# Editing a nanobody against an SsgA family regulator

The starting design is a nanobody whose three binding loops, CDR1, CDR2 and CDR3, sit with part of its framework against an SsgA family sporulation and cell division regulator from an Actinomycetota bacterium. All structures and effects on binding come from computation, not experiment.

Target, possibly one domain of the protein: MSSSGAEVTQVVSTTLVGRDEIVAAQFIFRCDDPFAVSAVFTAGGTQVLWTFARELLRDGLYAPAGGGDVMVAPAGRGRVTLTLSSASGVAMLACDGADLAIFVQRVYAAVPEGEESTGMAMDRFLADIA

Starting design: QVQLQESGGGLVEAGGSLRLSCLGSGLTSSFSEVGWFRQAPGKEREFVASIFLHGGGTNYADSVKGRFTISRDNAKNTVYLQMSSLKPEDTAVYYCAGKRGLRRPVWGQGTQVTVSS

Numbering is sequential along each chain, not by an antibody scheme. Residues belong to the binder unless marked as the target's.

In CDR1, Ser29 and Ser30 hydrogen-bond to target Thr51, on a strand, and Ser32 to target Asp33. CDR2's His54 rests against target Ala36, Thr51, Phe52 and Ala53. On the target's helical side, Phe125 meets the binder's Glu33, Phe37, Ala97, Lys99 and Pro105. Each trial edits the incumbent, the best design so far.

## Trial 1: Leu27 to Ile, Ser29 to Asn, Ser32 to Asn

The variant with these three CDR1 edits is predicted to be a far weaker binder than the starting design. Beforehand, Leu27 has no stable contact, Ser29 lies against target Trp50 and pairs backbones with target Thr51, and Ser32 bonds to target Asp33. Afterwards no reliable pose emerges, so we cannot say which edit matters. The starting design remains the incumbent.

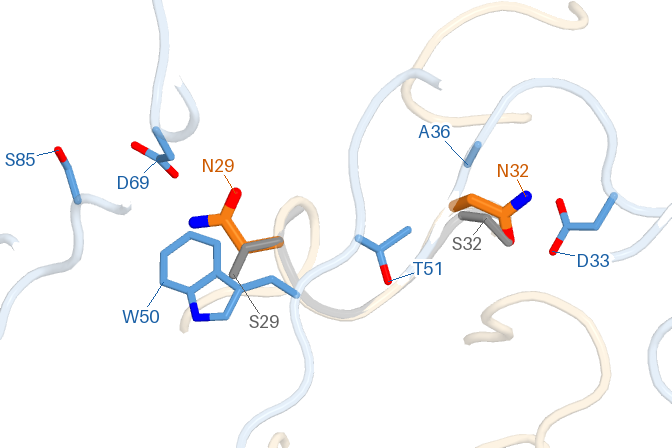
Ser29 to Asn and Ser32 to Asn, laid onto the earlier pose near target Asp33, Trp50 and Thr51, with old side chains gray, new ones orange and target residues blue. These views use one predicted model apiece and draw its polar contacts as dashes; only those that persist from model to model count as bonds in the text.

## Trial 2: Ser29 to Asn, Lys99 to Val, Pro105 to Asn

Per the model, this combination probably enhances recognition of the target. Asn29 preserves the serine's contacts. In CDR3, Val99 still packs against target Arg124 and Phe125, but no longer brings a positive charge near target Arg30. Asn105 trades proline's packing on target Phe125 for hydrogen bonds to the backbone of target Arg124 and Phe125, and its own backbone bonds to target Asp128.

Less repulsion and more hydrogen bonding are plausible reasons, though no edit is isolated. All three are carried forward in the new incumbent.

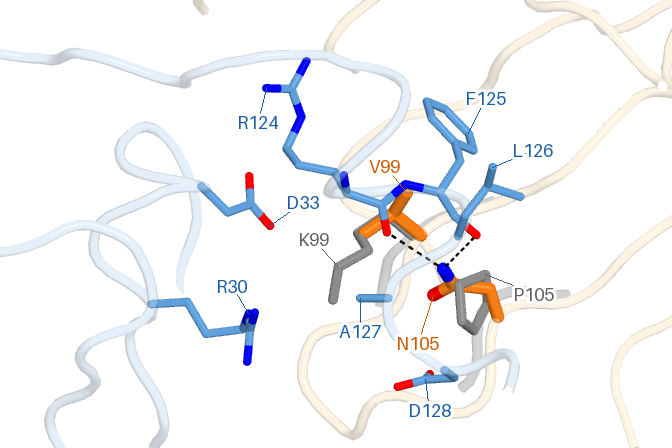
Lys99 to Val and Pro105 to Asn, with target Arg30, Arg124, Phe125 and Asp128.

## Trial 3: Ser50 to Asn, Gly55 to Arg, Arg104 to Trp

The complex with this triple variant is expected to be much less tight than the incumbent's. In CDR2, Ser50 originally touches target Phe125 and Gly55 grazes target Phe35, while the backbone of CDR3's Arg104 bonds to target Asp128. Every replacement is larger, so crowding is conceivable, but the variant has no dependable pose to inspect. The edits are dropped.

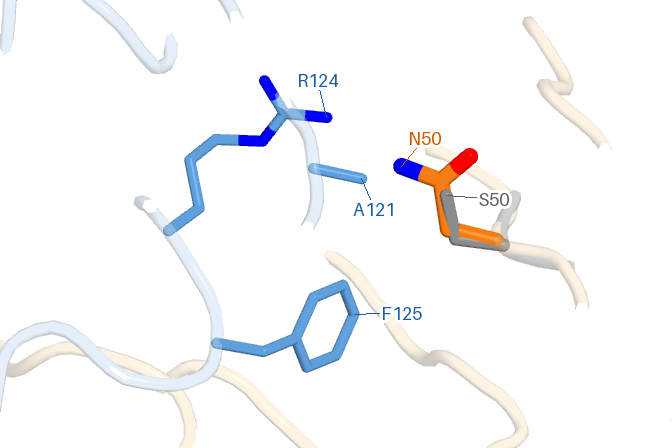
Ser50 to Asn, laid onto the earlier pose beside target Ala121, Arg124 and Phe125.

## Trial 4: Asn29 to Ser, Ser32 to Thr, Glu33 to Arg

If we introduce these CDR1 edits, the prediction is much looser binding. Arg33 forms a salt bridge with target Asp33, replacing glutamate's bridge to target Arg124. However, the pose shifts: Thr32 leaves target Asp33 for target Thr51, and Ser29 loses its hold on target Trp50 and Thr51. The new charge pair apparently cannot make up for the rearrangement, and the incumbent stays.

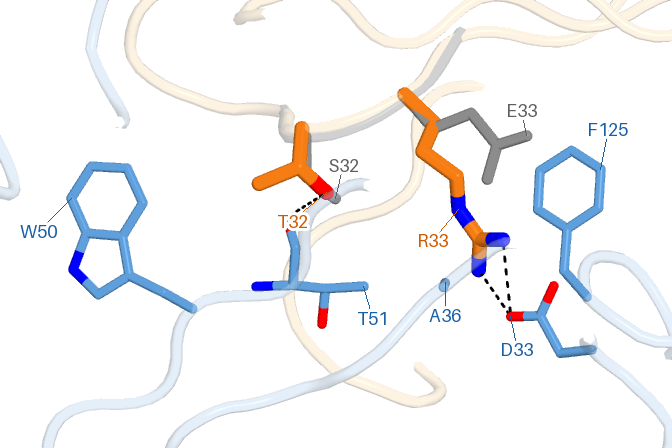
Glu33 to Arg and Ser32 to Thr near target Asp33, Thr51 and Phe125, with the old binder laid onto the new pose.

## Trial 5: Phe31 to Ile, Ser50 to Lys, Phe52 to Leu

With these edits, the modelled interaction suffers greatly. Ile31 loses a marginal contact with target Thr51. Lys50 leaves target Phe125 to pair with target Asp33, and Leu52 moves from target Thr118 and Arg124 to target Ala36, Phe52 and Ala53. In the shifted pose, Asn29 and Ser32 lose their hydrogen bonds, and Glu33 approaches the like-charged target Asp33. Again a new salt bridge comes with a disturbed CDR1, and nothing is kept.

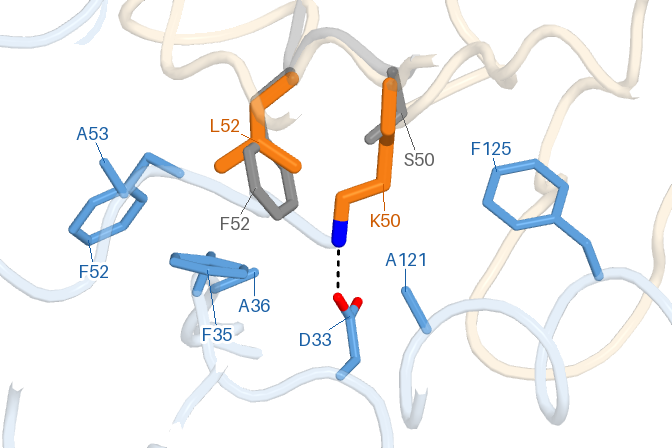
Phe52 to Leu and Ser50 to Lys near target Asp33, Ala36 and Phe125, with the old binder laid onto the new pose.

## Trial 6: Phe52 to Arg, Ala97 to Thr, Asn105 to Asp

Built from the incumbent, this variant is computed to be the weaker binder. The pose moves, and Arg52 exchanges the ring's packing for a salt bridge with target Asp33 and bonds to the backbone of target Asp32 and Gly119. It also sits near the positive target Arg124. In CDR3, Thr97 only brushes target Phe125, and Asp105 loses the asparagine's hydrogen bonds. These costs may outweigh the new bonds. The incumbent stands.

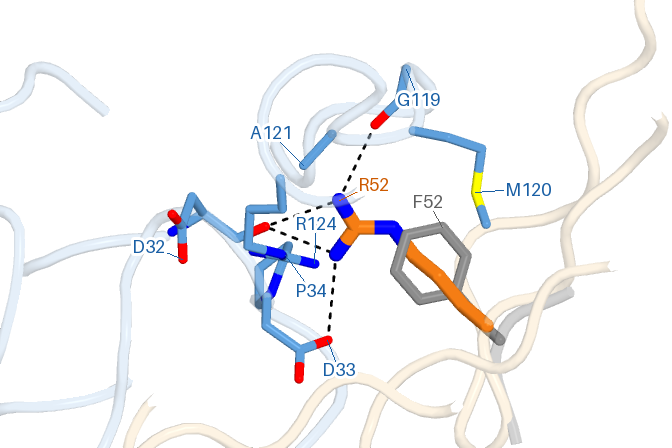
Phe52 to Arg, with target Asp32, Asp33, Gly119 and Arg124.

## Trial 7: Arg104 to Ile

Per the model, Arg104 to Ile probably impairs recognition. Isoleucine retains the backbone bond to target Asp128 and adds packing there and on target Phe125. Yet the binder shifts, taking Glu33 and Ser50 off target Phe125, and Phe37 off target Met122. A local hydrophobic gain seems to be paid for elsewhere, so Arg104 stays.

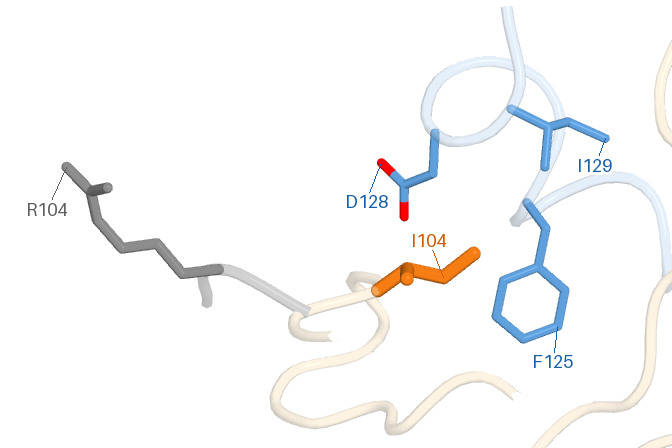
Arg104 to Ile near target Phe125, Asp128 and Ile129, with the old binder laid onto the new pose.

## Trial 8: Gly55 to Asn

The Gly55 to Asn variant is predicted to bind far less tightly than the incumbent. Either residue only skims target Phe35. Ser30 regains a bond to target Thr51, while His54 loses target Ala36 and Phe47 loses target Met122. These changes hardly explain so large an effect; CDR2 may need glycine's backbone freedom or small size here. Gly55 is retained.

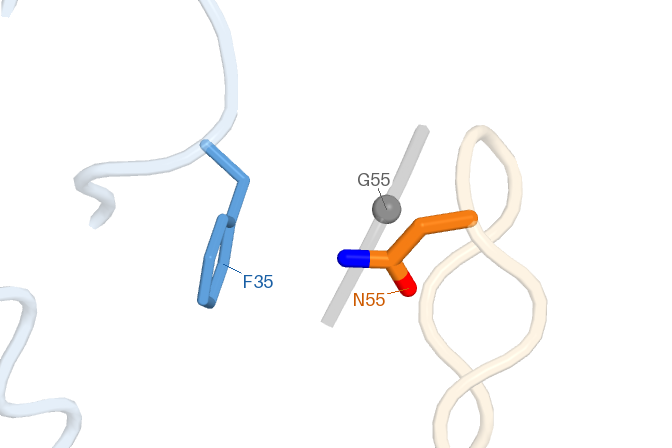
Gly55 to Asn beside target Phe35.

## Trial 9: Arg104 to Trp

If we introduce Arg104 to Trp alone, we expect looser binding. The backbone bond to target Asp128 disappears, and the tryptophan meets target Gly76 in a different pose. Both hydrophobic replacements tested alone move the binder, suggesting that arginine helps maintain its placement. The edit is set aside.

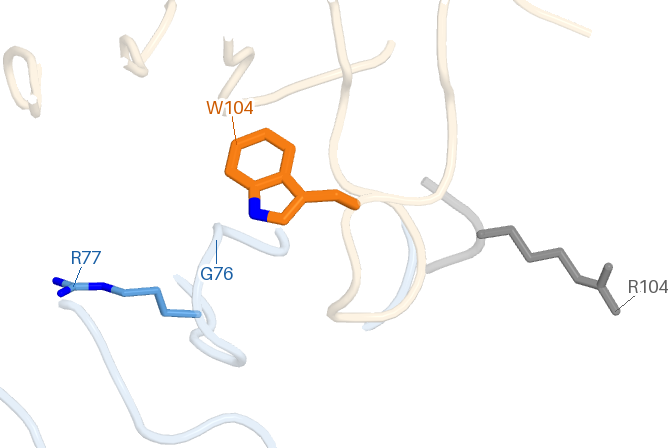
Arg104 to Trp near target Gly76 and Arg77, with the old binder laid onto the new pose.

## Trial 10: Gly56 to Asp

With Gly56 to Asp in CDR2, the predicted interaction is essentially unaffected. Aspartate, like glycine, has only a glancing contact with target Phe35, although Phe37 and Phe47 lose target Met122. This position appears more tolerant than its neighbor Gly55, but the edit offers no gain and is not kept.

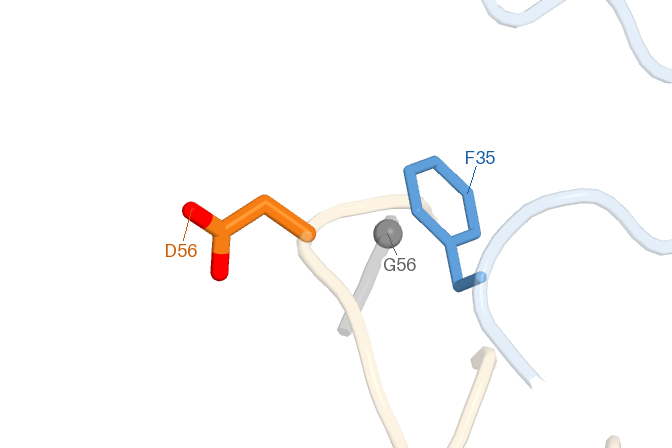
Gly56 to Asp beside target Phe35.

## Trial 11: Glu33 to Asn

Made from the incumbent, the Glu33 to Asn variant is predicted to be the stronger binder. Asparagine gives up the salt bridge with target Arg124 while staying against target Phe125. As the pose shifts, Phe37 moves from target Met122 to Ile129, Phe47 moves from target Ala121 to Leu126, and the binder's Phe52 gains target Ala121.

A shorter, neutral side chain may let these aromatic rings settle better on the hydrophobic helical surface. This variant becomes the incumbent.

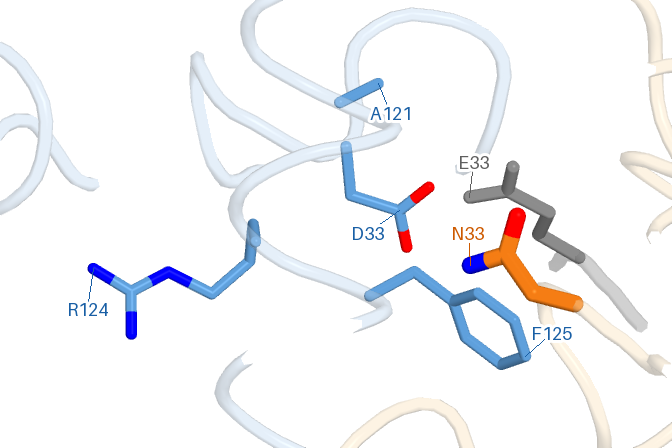
Glu33 to Asn, with target Asp33, Ala121, Arg124 and Phe125.

## Trial 12: Phe31 to Pro

Per the model, Phe31 to Pro probably impairs recognition severely. Phe31 scarcely reaches target Thr51, and proline makes no lasting contact. The telling losses are nearby: Asn29's backbone bond to target Thr51 and Ser32's bond to target Asp33. Both also vanished in the variant containing Ile31, so Phe31 may support the shape of CDR1. It stays.

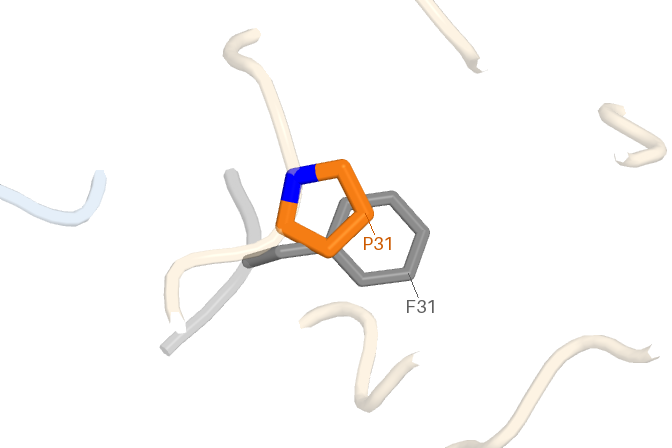
Phe31 to Pro, with no target residue close enough to be drawn.

## Trial 13: Asn33 to His

The Asn33 to His complex is computed to be less tight than the incumbent's. Histidine keeps target Phe125 and adds target Met122, but His54 loses its hydrogen bond to the backbone of target Thr51. The bulkier ring may disturb the fit across the interface, so Asn33 remains.

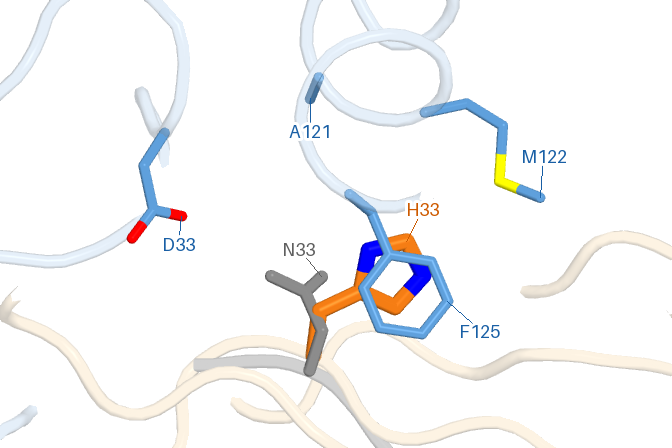
Asn33 to His, with target Asp33, Ala121, Met122 and Phe125.

## Trial 14: Phe52 to Asn

If we introduce Phe52 to Asn, the model gives much looser binding. The phenylalanine covers target Ala121 and Met122, whereas asparagine merely grazes target Phe35. His54's bond to target Thr51 and Gly101's bond to target Arg30 also go. A small polar group seems a poor substitute for a ring on this nonpolar patch. The incumbent is unchanged.

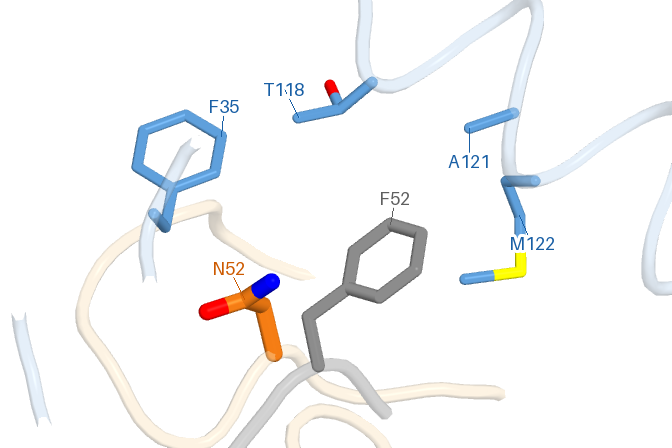
Phe52 to Asn, with target Phe35, Thr118, Ala121 and Met122.

## Trial 15: Ser30 to Lys, Ser32 to Asn, Phe52 to Asn

With these three edits, the predicted interaction suffers heavily. Lys30 loses the serine's backbone bond to target Thr51, Asn32 maintains the bond to target Asp33, and Asn52 again abandons target Ala121 and Met122. Since Phe52 to Asn is very costly alone, we learn little about the other two. None is carried forward.

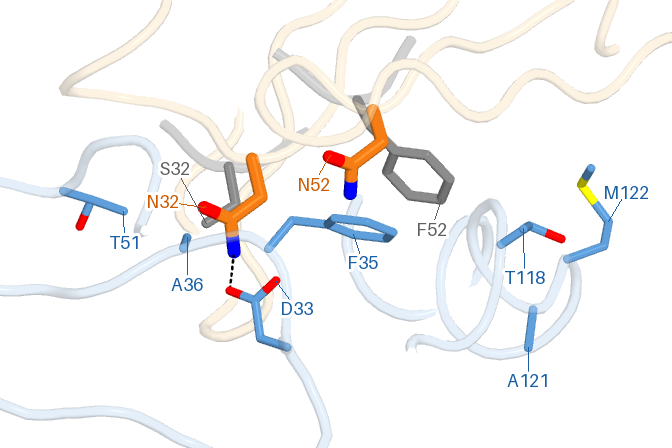
Ser32 to Asn and Phe52 to Asn, with target Asp33, Phe35, Ala121 and Met122.

## Trial 16: Leu27 to Ile

The Leu27 to Ile variant is expected to be neither appreciably stronger nor weaker than the incumbent. Neither side chain holds a contact with the target, though neighboring Thr28 gains a hydrogen bond to target Asp69. A conservative swap away from the contact surface appears tolerated, and Leu27 is kept.

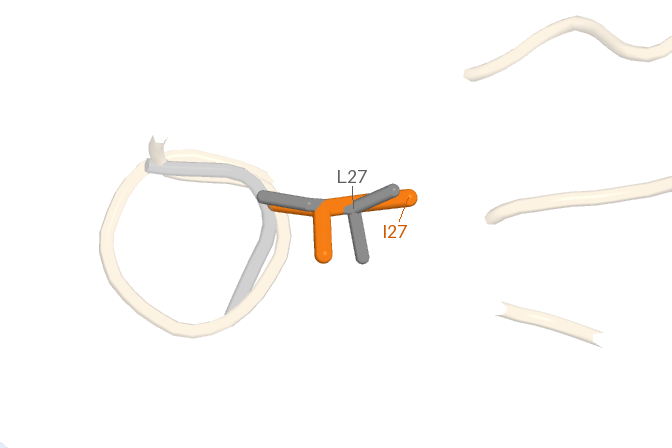
Leu27 to Ile, with no target residue near enough to be drawn.

## Trial 17: Ser30 to Lys, Asn33 to His, Gly101 to Pro

Per the model, this combination probably impairs recognition greatly. Lys30 again lets go of target Thr51, while His33 stays on target Phe125. In CDR3, Pro101 loses glycine's backbone bond to target Arg30 and only brushes target Ser38, Leu49 and Thr51. Leu102 slips off target Val40 and Leu49. Proline's rigidity may reshape the loop, but His33 is already unfavorable alone, so we cannot apportion the loss. The incumbent stands.

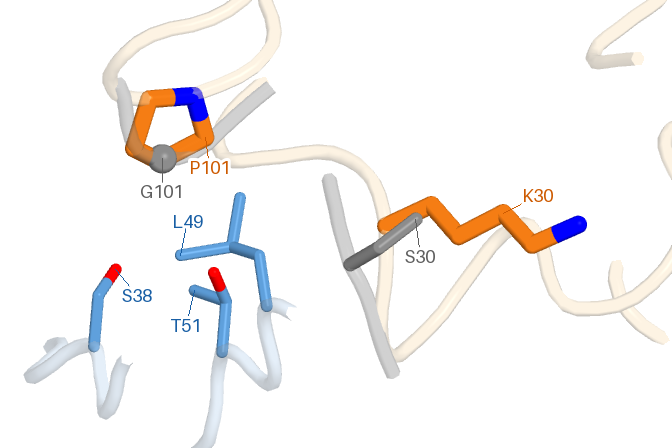
Gly101 to Pro and Ser30 to Lys, with target Ser38, Leu49 and Thr51.

## The resulting design

The overall best comes from trial 11 and carries Ser29 to Asn, Glu33 to Asn, Lys99 to Val and Pro105 to Asn. It is predicted to bind far better than the starting design, and its interface is modelled with confidence.

Final sequence: QVQLQESGGGLVEAGGSLRLSCLGSGLTNSFSNVGWFRQAPGKEREFVASIFLHGGGTNYADSVKGRFTISRDNAKNTVYLQMSSLKPEDTAVYYCAGVRGLRRNVWGQGTQVTVSS

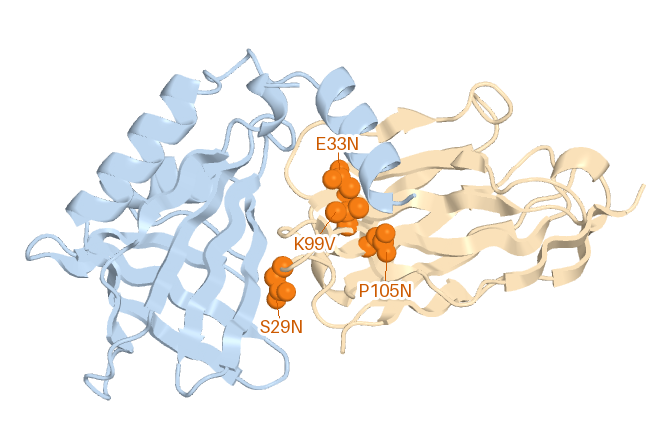
The whole final complex, with the target pale blue, the binder pale orange and side chains that differ from the start as orange spheres.

## What this target wants from a binder

The predictions favor aromatic cover for the target's helical Ala121, Met122, Phe125, Leu126 and Ile129, supplied by the binder's Phe37, Phe47, Phe52 and Trp107. Beside target Phe125 they favor a compact, neutral Asn33. Nonpolar Val99 and hydrogen-bonding Asn105 also suit this region, although they arrived together with Asn29 and their separate contributions are unknown.

On the strands, the favored design bonds to target Thr51 through Asn29, Ser30 and His54, and covers target Val40 and Leu49 with Leu102. Ser32 bonds to target Asp33, and Gly101 to target Arg30. Phe31, Gly55 and Arg104 appear worth preserving despite little direct side-chain contact, while positions 27 and 56 tolerate the swaps tried.

The predictions argue against proline at binder position 31, histidine at 33, asparagine at 52 or 55, and large hydrophobic residues at 104. They give no support to pursuing target Asp33 with a positive side chain, since every variant that forms that salt bridge shifts and fares worse. Above all, they favor keeping the helical packing and the strand hydrogen bonds in place together.